The target is bacterial aminodeoxychorismate synthase, subunit II.

Target sequence: MVIIVDNYDSFTYNLVQQIGAFGEKMEVFRNDKISLDKIEKETPSHIIISPGPCTPKEAGISNDIIRYFSGKIPILGVCLGHQCIAYTYGADIIRARRLMHGKTSMIIHDGKTIYKGLSNPFMATRYHSLIVKEDSLPDCFEITARADNDEIMGIRHKVHLLEGVQFHPESFLTEEGPKLLKNFLML

Starting binder: MKKLKVKLVKARLEKLEGGETAAKVEIKAGKVRLMFEALIDENGEIEHEEKIIKWLLNMLKNQEGFNEKETKKQIKKILEKVKKLQ

Predicted complex (target, then binder):
């Protein structure tokens, strides 16, 4: 059973539909409508933290979920969720050099875990004005993917099954997105 | 035997900071609800329209009453409505 933490993002529908298309059972909770105890009681196999507006500071319980369940349950953060992962471990979240609203980039990646078997590079949609500041990223993370302009597009904790992607695997232009999500669910 | 109906739930135009126009589109078909943003170019056409259609068909293919030809026809009508919001 997969838990999706919804950061009040309309694109969460697309994640839900894609996960459901794999035949996975899931529960969707808003970031202010669930507790750590509730999640632990549900005994999920995976947690996905959705995109959302605003910054990690306004992401409700998303940051606490990352702190508590890192190392216990695989976690994938998408866009805002990716930023929450970095932020929770002490990284700075800063304004990106360009506003990306529905534009695409070619993503170069390390071919491991969620990227196994994906084209390298592959096209992905970006919807963000904020990015993880590279020199603030803690040593416990490795950079797993970058846009063609060298911006960080993916991170992975070196020990925990904890990954973030800045791009949107649920977008119609991210054709490798379903494979990425399936790879995550196989961890 | 009932055919799958694709309904436009909401569509709203928004001017982006770079001057582009985006249509934020929400559709419903059976138990599926999907949201996407369609960038509209200076000619009033939807960027990547065929990819949007292909994606919607793929997301709906397991729904009761799905017929690729009929469902595609309904999607195209919705996208024409979105283009006319300008």

All structures, and the effect of every mutation, are computed predictions rather than measurements.

## Candidate 1

L34Q scores far below the starting design, our first template. The binder's Leu34, on strand 3, lies against target Asn14 and Gln17, and with glutamine there the complex cannot be modelled confidently. Although both partners are polar, they seem to prefer a hydrophobic neighbor.

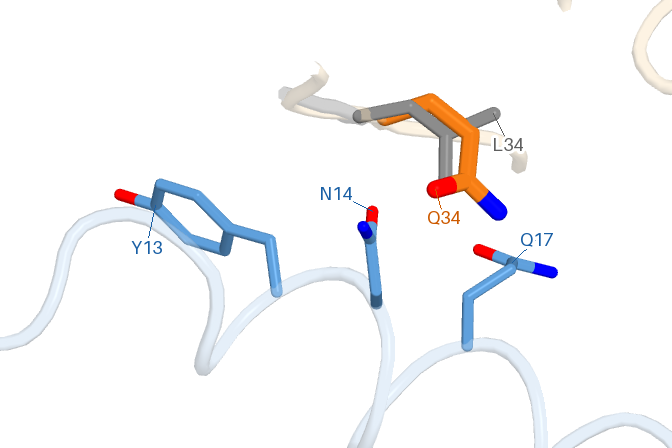
L34Q near Tyr13, Asn14 and Gln17, with the old side chain gray, the new one orange and target residues blue. Only one of the repeated predictions is pictured each time, with dashes for its possible hydrogen bonds; the text counts only contacts that most of the models share.

## Candidate 2

E37R with M59Y scores level with the template, so neither is kept. On strand 3, Arg37 trades glutamate's hydrogen bond to target His101 for one to Tyr127 and also reaches Phe11. On helix 1, Tyr59 keeps methionine's contacts with target Gln17 and Gln18 and hydrogen-bonds to the latter. Extra hydrogen bonds need not improve a design.

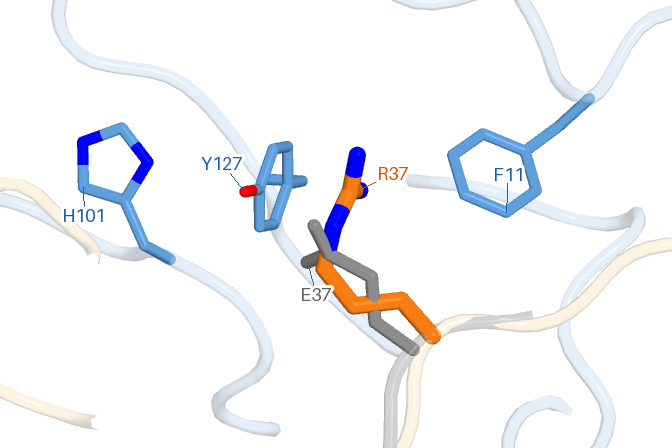
E37R with target Phe11, His101 and Tyr127.

## Candidate 3

Combining R33V and W55K puts the candidate far below the template, with no reliable placement on the target. In the template, Arg33 on strand 3 meets target Tyr13, while Trp55 on helix 1 spans target Asn14 and Phe172. Replacing that broad ring with a flexible, charged chain is a plausible cause, though the two mutations are not separated here.

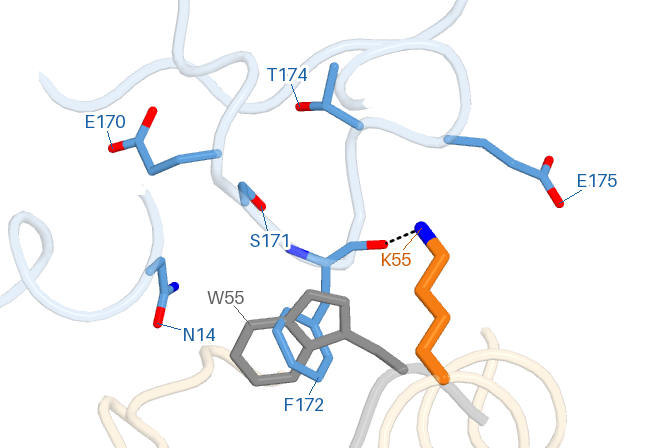
W55K among target Asn14, Glu170, Ser171, Phe172, Thr174 and Glu175.

## Candidate 4

R33I alone scores about even and is set aside. Where arginine rests on target Tyr13, isoleucine only grazes Tyr13 and Gln17. The arginine contact thus looks dispensable, which points to W55K as the likelier problem in candidate 3.

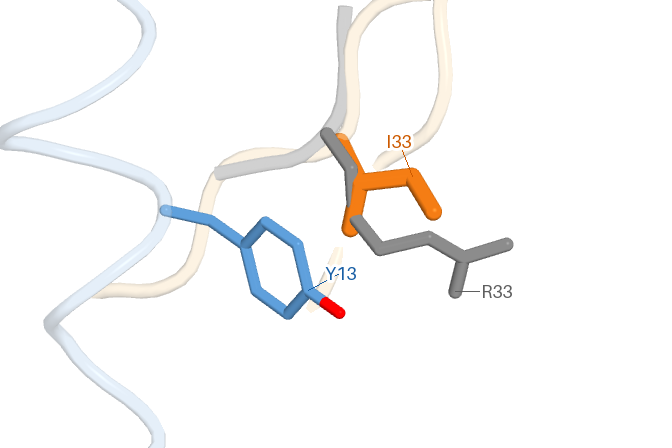
R33I beside target Tyr13.

## Candidate 5

With I52L and L60F, both on helix 1, the candidate scores above the template and replaces it. Leu52 contacts target Phe172 as isoleucine does, position 60 has no consistent target contact before or after, and binder Lys51 loses its salt bridge to target Glu175. These contacts do not explain the gain; leucine may fit the ring better, or Phe60 may steady the binder's fold.

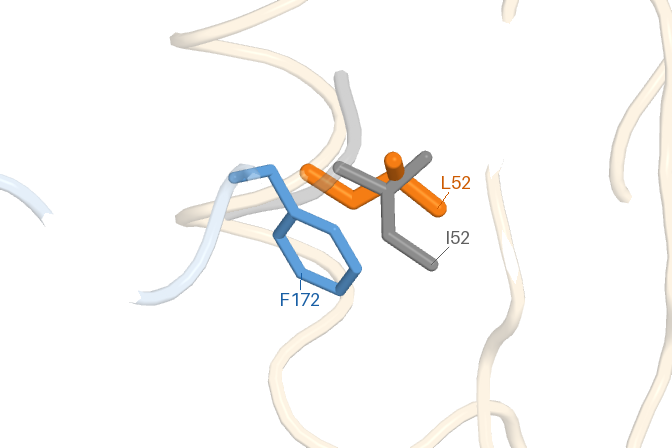
I52L beside target Phe172.

## Candidate 6

E14Y plus L52W scores far below the new template, and the modelled arrangement becomes uncertain. The template's Glu14, on strand 1, only brushes target His101, whereas its Leu52 sits against target Phe172. Tryptophan may be too bulky there, although E14Y could contribute.

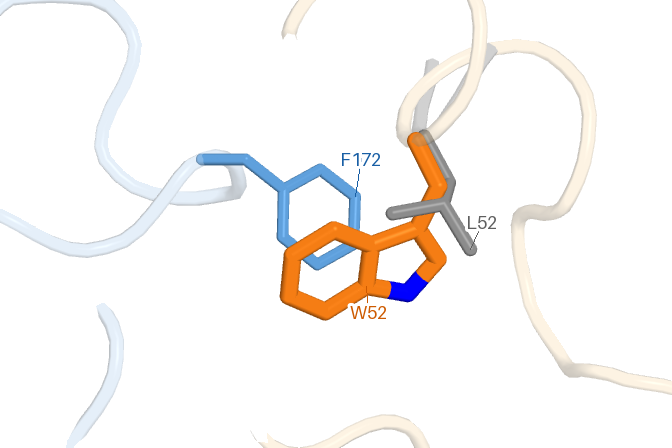
L52W beside target Phe172.

## Candidate 7

K31G and M35F together score above the template, and both carry forward. Loop position 31 remains at the fringe of target Gln17. On strand 3, Phe35 preserves methionine's packing with target Ser10 and Phe11 and its backbone hydrogen bond to Asn14. Elsewhere, binder Glu26 reaches target Tyr13, binder Glu37 gains a backbone hydrogen bond to target Tyr127, and the Lys51 salt bridge returns. A rigid ring beside Phe11 may seat the strand better, but glycine could also help by relaxing the loop.

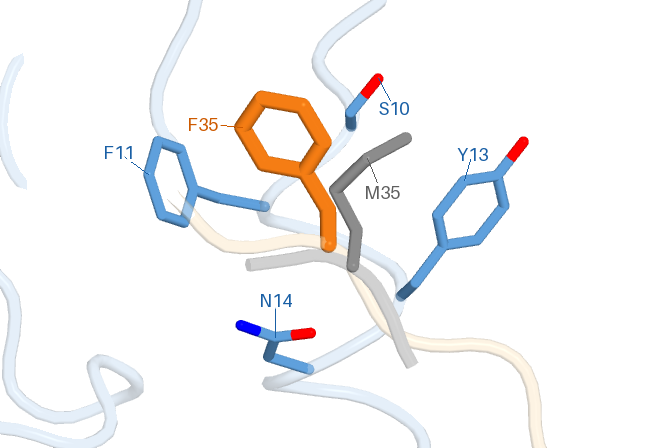
M35F with target Ser10, Phe11, Tyr13 and Asn14.

## Candidate 8

E26I, on strand 2, scores above the template and is adopted. Both side chains lie against target Tyr13, so the difference is probably chemical: isoleucine offers the ring a nonpolar surface without the cost of partly burying a charge.

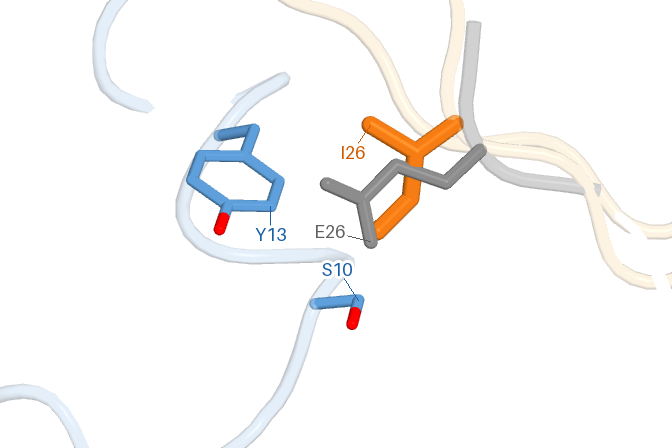
E26I near target Ser10 and Tyr13.

## Candidate 9

Pairing R33V with A38V on strand 3 makes little difference, and the template stays. Val33 retains the contact with target Tyr13 and Val38 the one with target Phe172, which binder Lys51 now touches too. Again, arginine seems unnecessary at position 33.

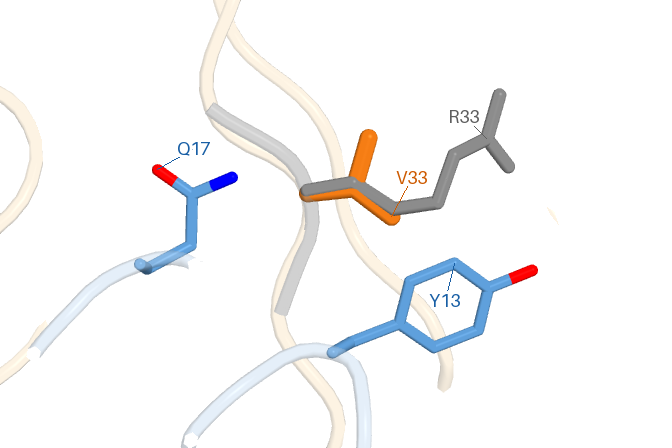
R33V near target Tyr13 and Gln17.

## Candidate 10

L34W lands far below the template. Tryptophan still meets target Asn14 and Gln17, but binder Met59 loses contact with Gln17, and binder Ala38 with target Phe172. The large ring may push neighboring parts of the interface out of position, even though binder Leu39 now reaches target Lys103.

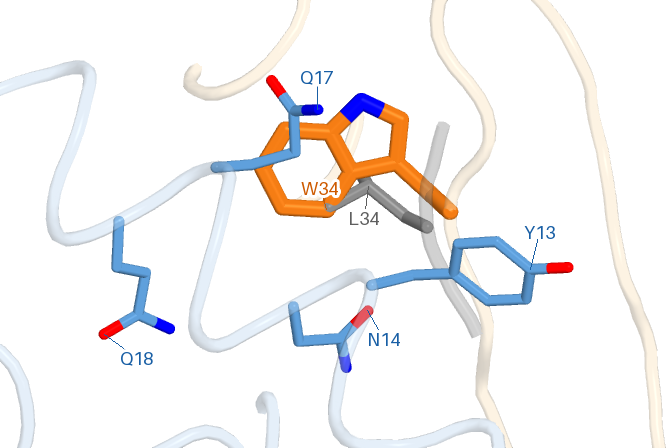
L34W among target Tyr13, Asn14, Gln17 and Gln18.

## Candidate 11

The neighboring mutations G31D and V32S score on a par with the template and are dropped. Asp31, like glycine, hardly reaches target Gln17, while Ser32 replaces valine's packing against that residue with a hydrogen bond. The exchange appears roughly even, perhaps because polar groups must give up water to pair.

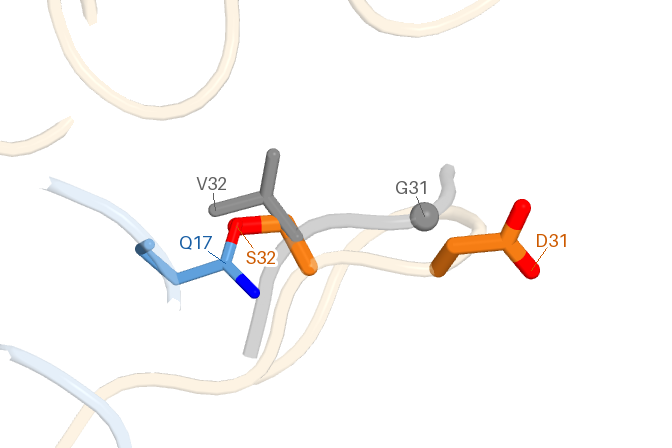
V32S and G31D beside target Gln17.

## Candidate 12

F35I scores below the template. Isoleucine keeps the contact with target Ser10 and the backbone bond to Asn14, but misses Phe11. Binder Ile26 and Ala38 also part from target Tyr13 and Phe172, respectively. Hydrophobicity alone seems insufficient at position 35, where reach probably matters too.

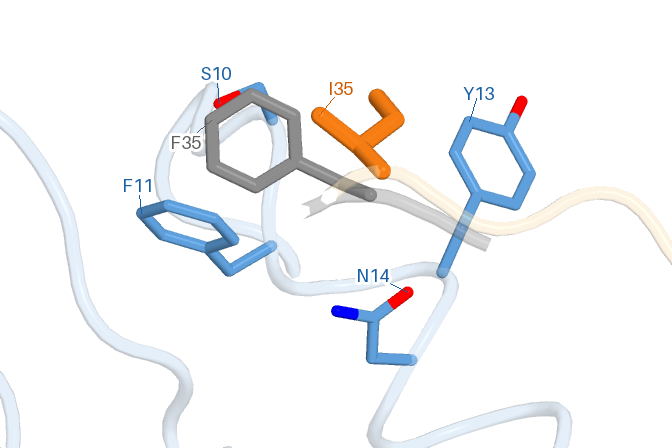
F35I with target Ser10, Phe11, Tyr13 and Asn14.

## Candidate 13

L16R with F35Y roughly ties the template, which is retained. On strand 1, Arg16 lies against target His101 as leucine does and adds a hydrogen bond to its backbone. Tyr35 reproduces phenylalanine's contacts, suggesting that either ring fits. Losses elsewhere, including binder Glu37's backbone bond to target Tyr127, may offset the new bond.

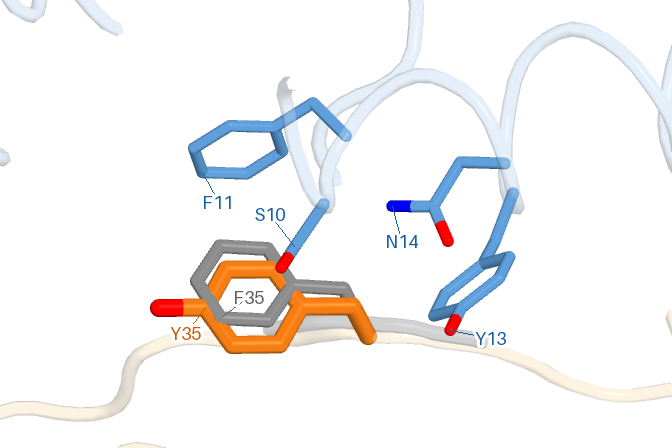
F35Y with target Ser10, Phe11, Tyr13 and Asn14.

## Candidate 14

Carrying R33D and L34F, this candidate scores far below the template. Asp33 leaves target Tyr13, and Phe34 holds target Gln17 but loses Asn14. Binder Ile26 also separates from Tyr13, and binder Phe36 from target Phe172. The result fits a poor tolerance for rings at position 34, though the new negative charge may share the blame.

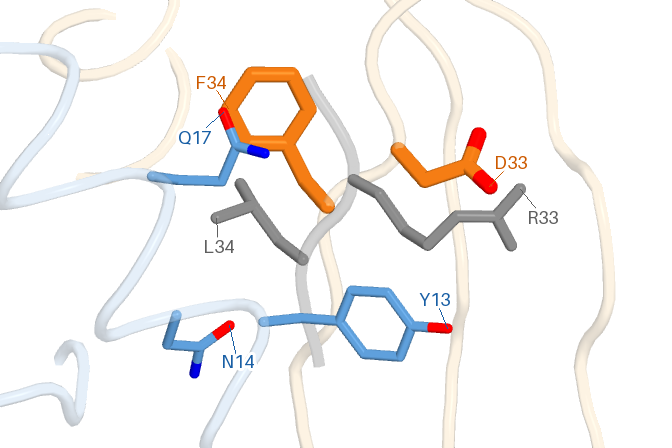
L34F and R33D near target Tyr13, Asn14 and Gln17.

## Candidate 15

E37S scores about the same as the template and is not kept. Serine gives up glutamate's hydrogen bonds and packing with target His101 and Tyr127, merely skimming Tyr127 and Phe172. That so much can go suggests glutamate's interactions only just repay the cost of holding a charge there.

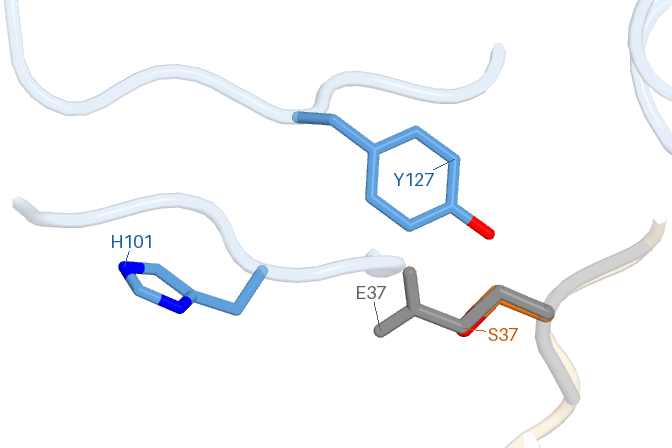
E37S near target His101 and Tyr127.

## Candidate 16

The reversion F35M, combined with M59T, falls far below the template. Met35 has the same target partners as phenylalanine, but the short Thr59 no longer reaches target Gln17, and binder Ala38 loses target Phe172. Threonine also suits helices less well than methionine. Both mutations may contribute, since the reversion undoes part of candidate 7.

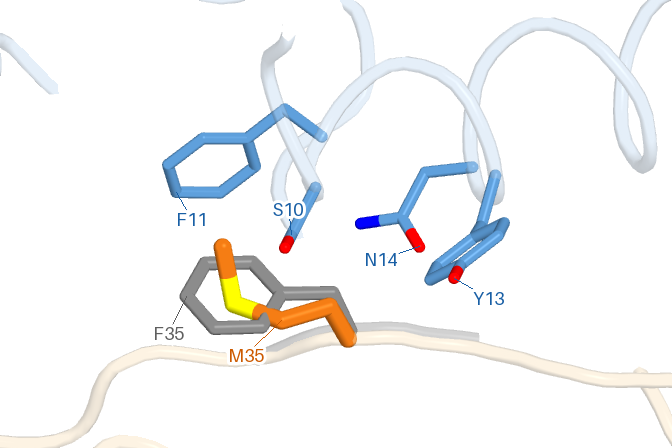
F35M with target Ser10, Phe11, Tyr13 and Asn14.

## Candidate 17

E37I scores above the template and is carried forward. Glutamate's hydrogen bonds to target His101 and Tyr127 give way to packing against Phe11, Gly102 and Tyr127. Binder Lys24 now lies along Tyr127 and hydrogen-bonds to it, and binder Leu39 meets target Lys103, although Ala38 loses its contact. Since neither serine nor arginine (tested with M59Y) brings a gain, this aromatic patch seems to reward nonpolar filling.

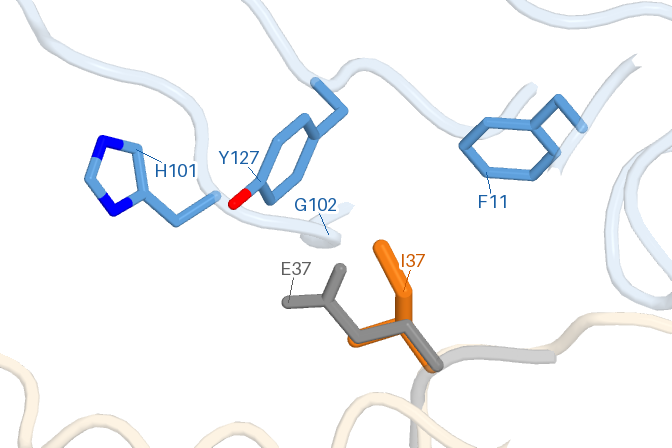
E37I among target Phe11, His101, Gly102 and Tyr127.

## Candidate 18

R33F together with L34Y scores far below the template. Phe33 maintains arginine's contact with target Tyr13, while Tyr34 keeps target Gln17 but loses Asn14, just as Phe34 does. Position 34 is the likelier cause, given that both single mutations there also fare badly.

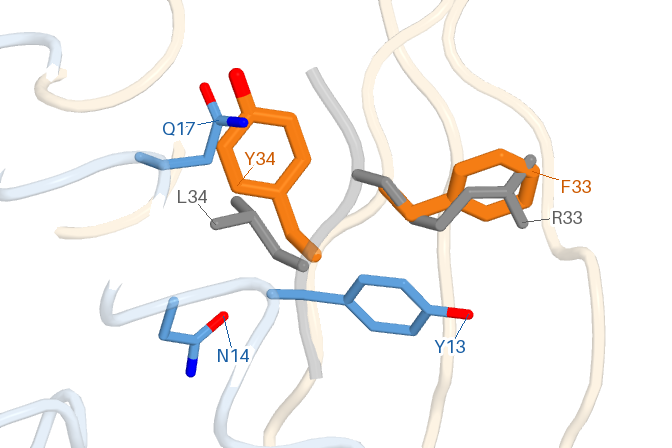
L34Y and R33F near target Tyr13, Asn14 and Gln17.

## What the predictions favor

The best design is candidate 17, which carries E26I, K31G, M35F, E37I, I52L and L60F. It scores far above the starting design, and its interface is predicted with confidence.

Final binder: MKKLKVKLVKARLEKLEGGETAAKVIIKAGGVRLFFIALIDENGEIEHEEKLIKWLLNMFKNQEGFNEKETKKQIKKILEKVKKLQ

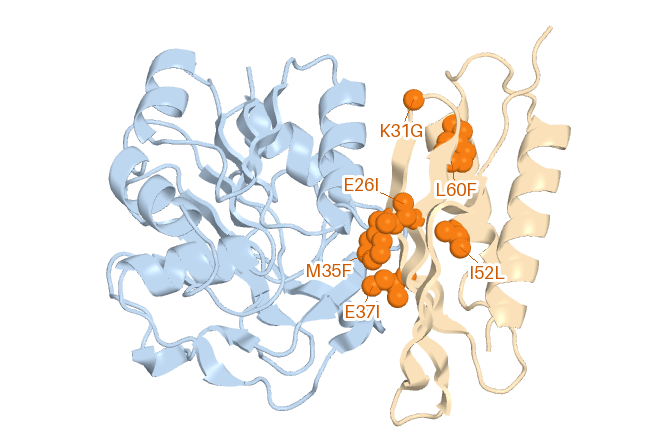
The final complex, with the target pale blue, the binder pale orange and side chains that differ from the start as orange spheres.

The predictions favor a largely hydrophobic strand 3 at the heart of the interface: leucine at 34 against target Asn14 and Gln17, an aromatic ring at 35 against target Ser10 and Phe11, and isoleucine at 37 against target Phe11 and Tyr127. On the adjacent strand, isoleucine at 26 suits target Tyr13. Helix 1 appears best served by leucine at 52 and tryptophan at 55 on target Phe172, with a long side chain at 59 to reach target Gln17, though that evidence comes from paired mutations. Binder positions 16, 31, 32 and 33 look more permissive.

The clearest thing to avoid is replacing Leu34 with a polar or aromatic residue, followed by a short, branched side chain at 35. Less certainly, the predictions disfavor great bulk at 52, lysine at 55 and threonine at 59. Overall, they reward well-fitted nonpolar contact with the target's aromatic rings more than added hydrogen bonds.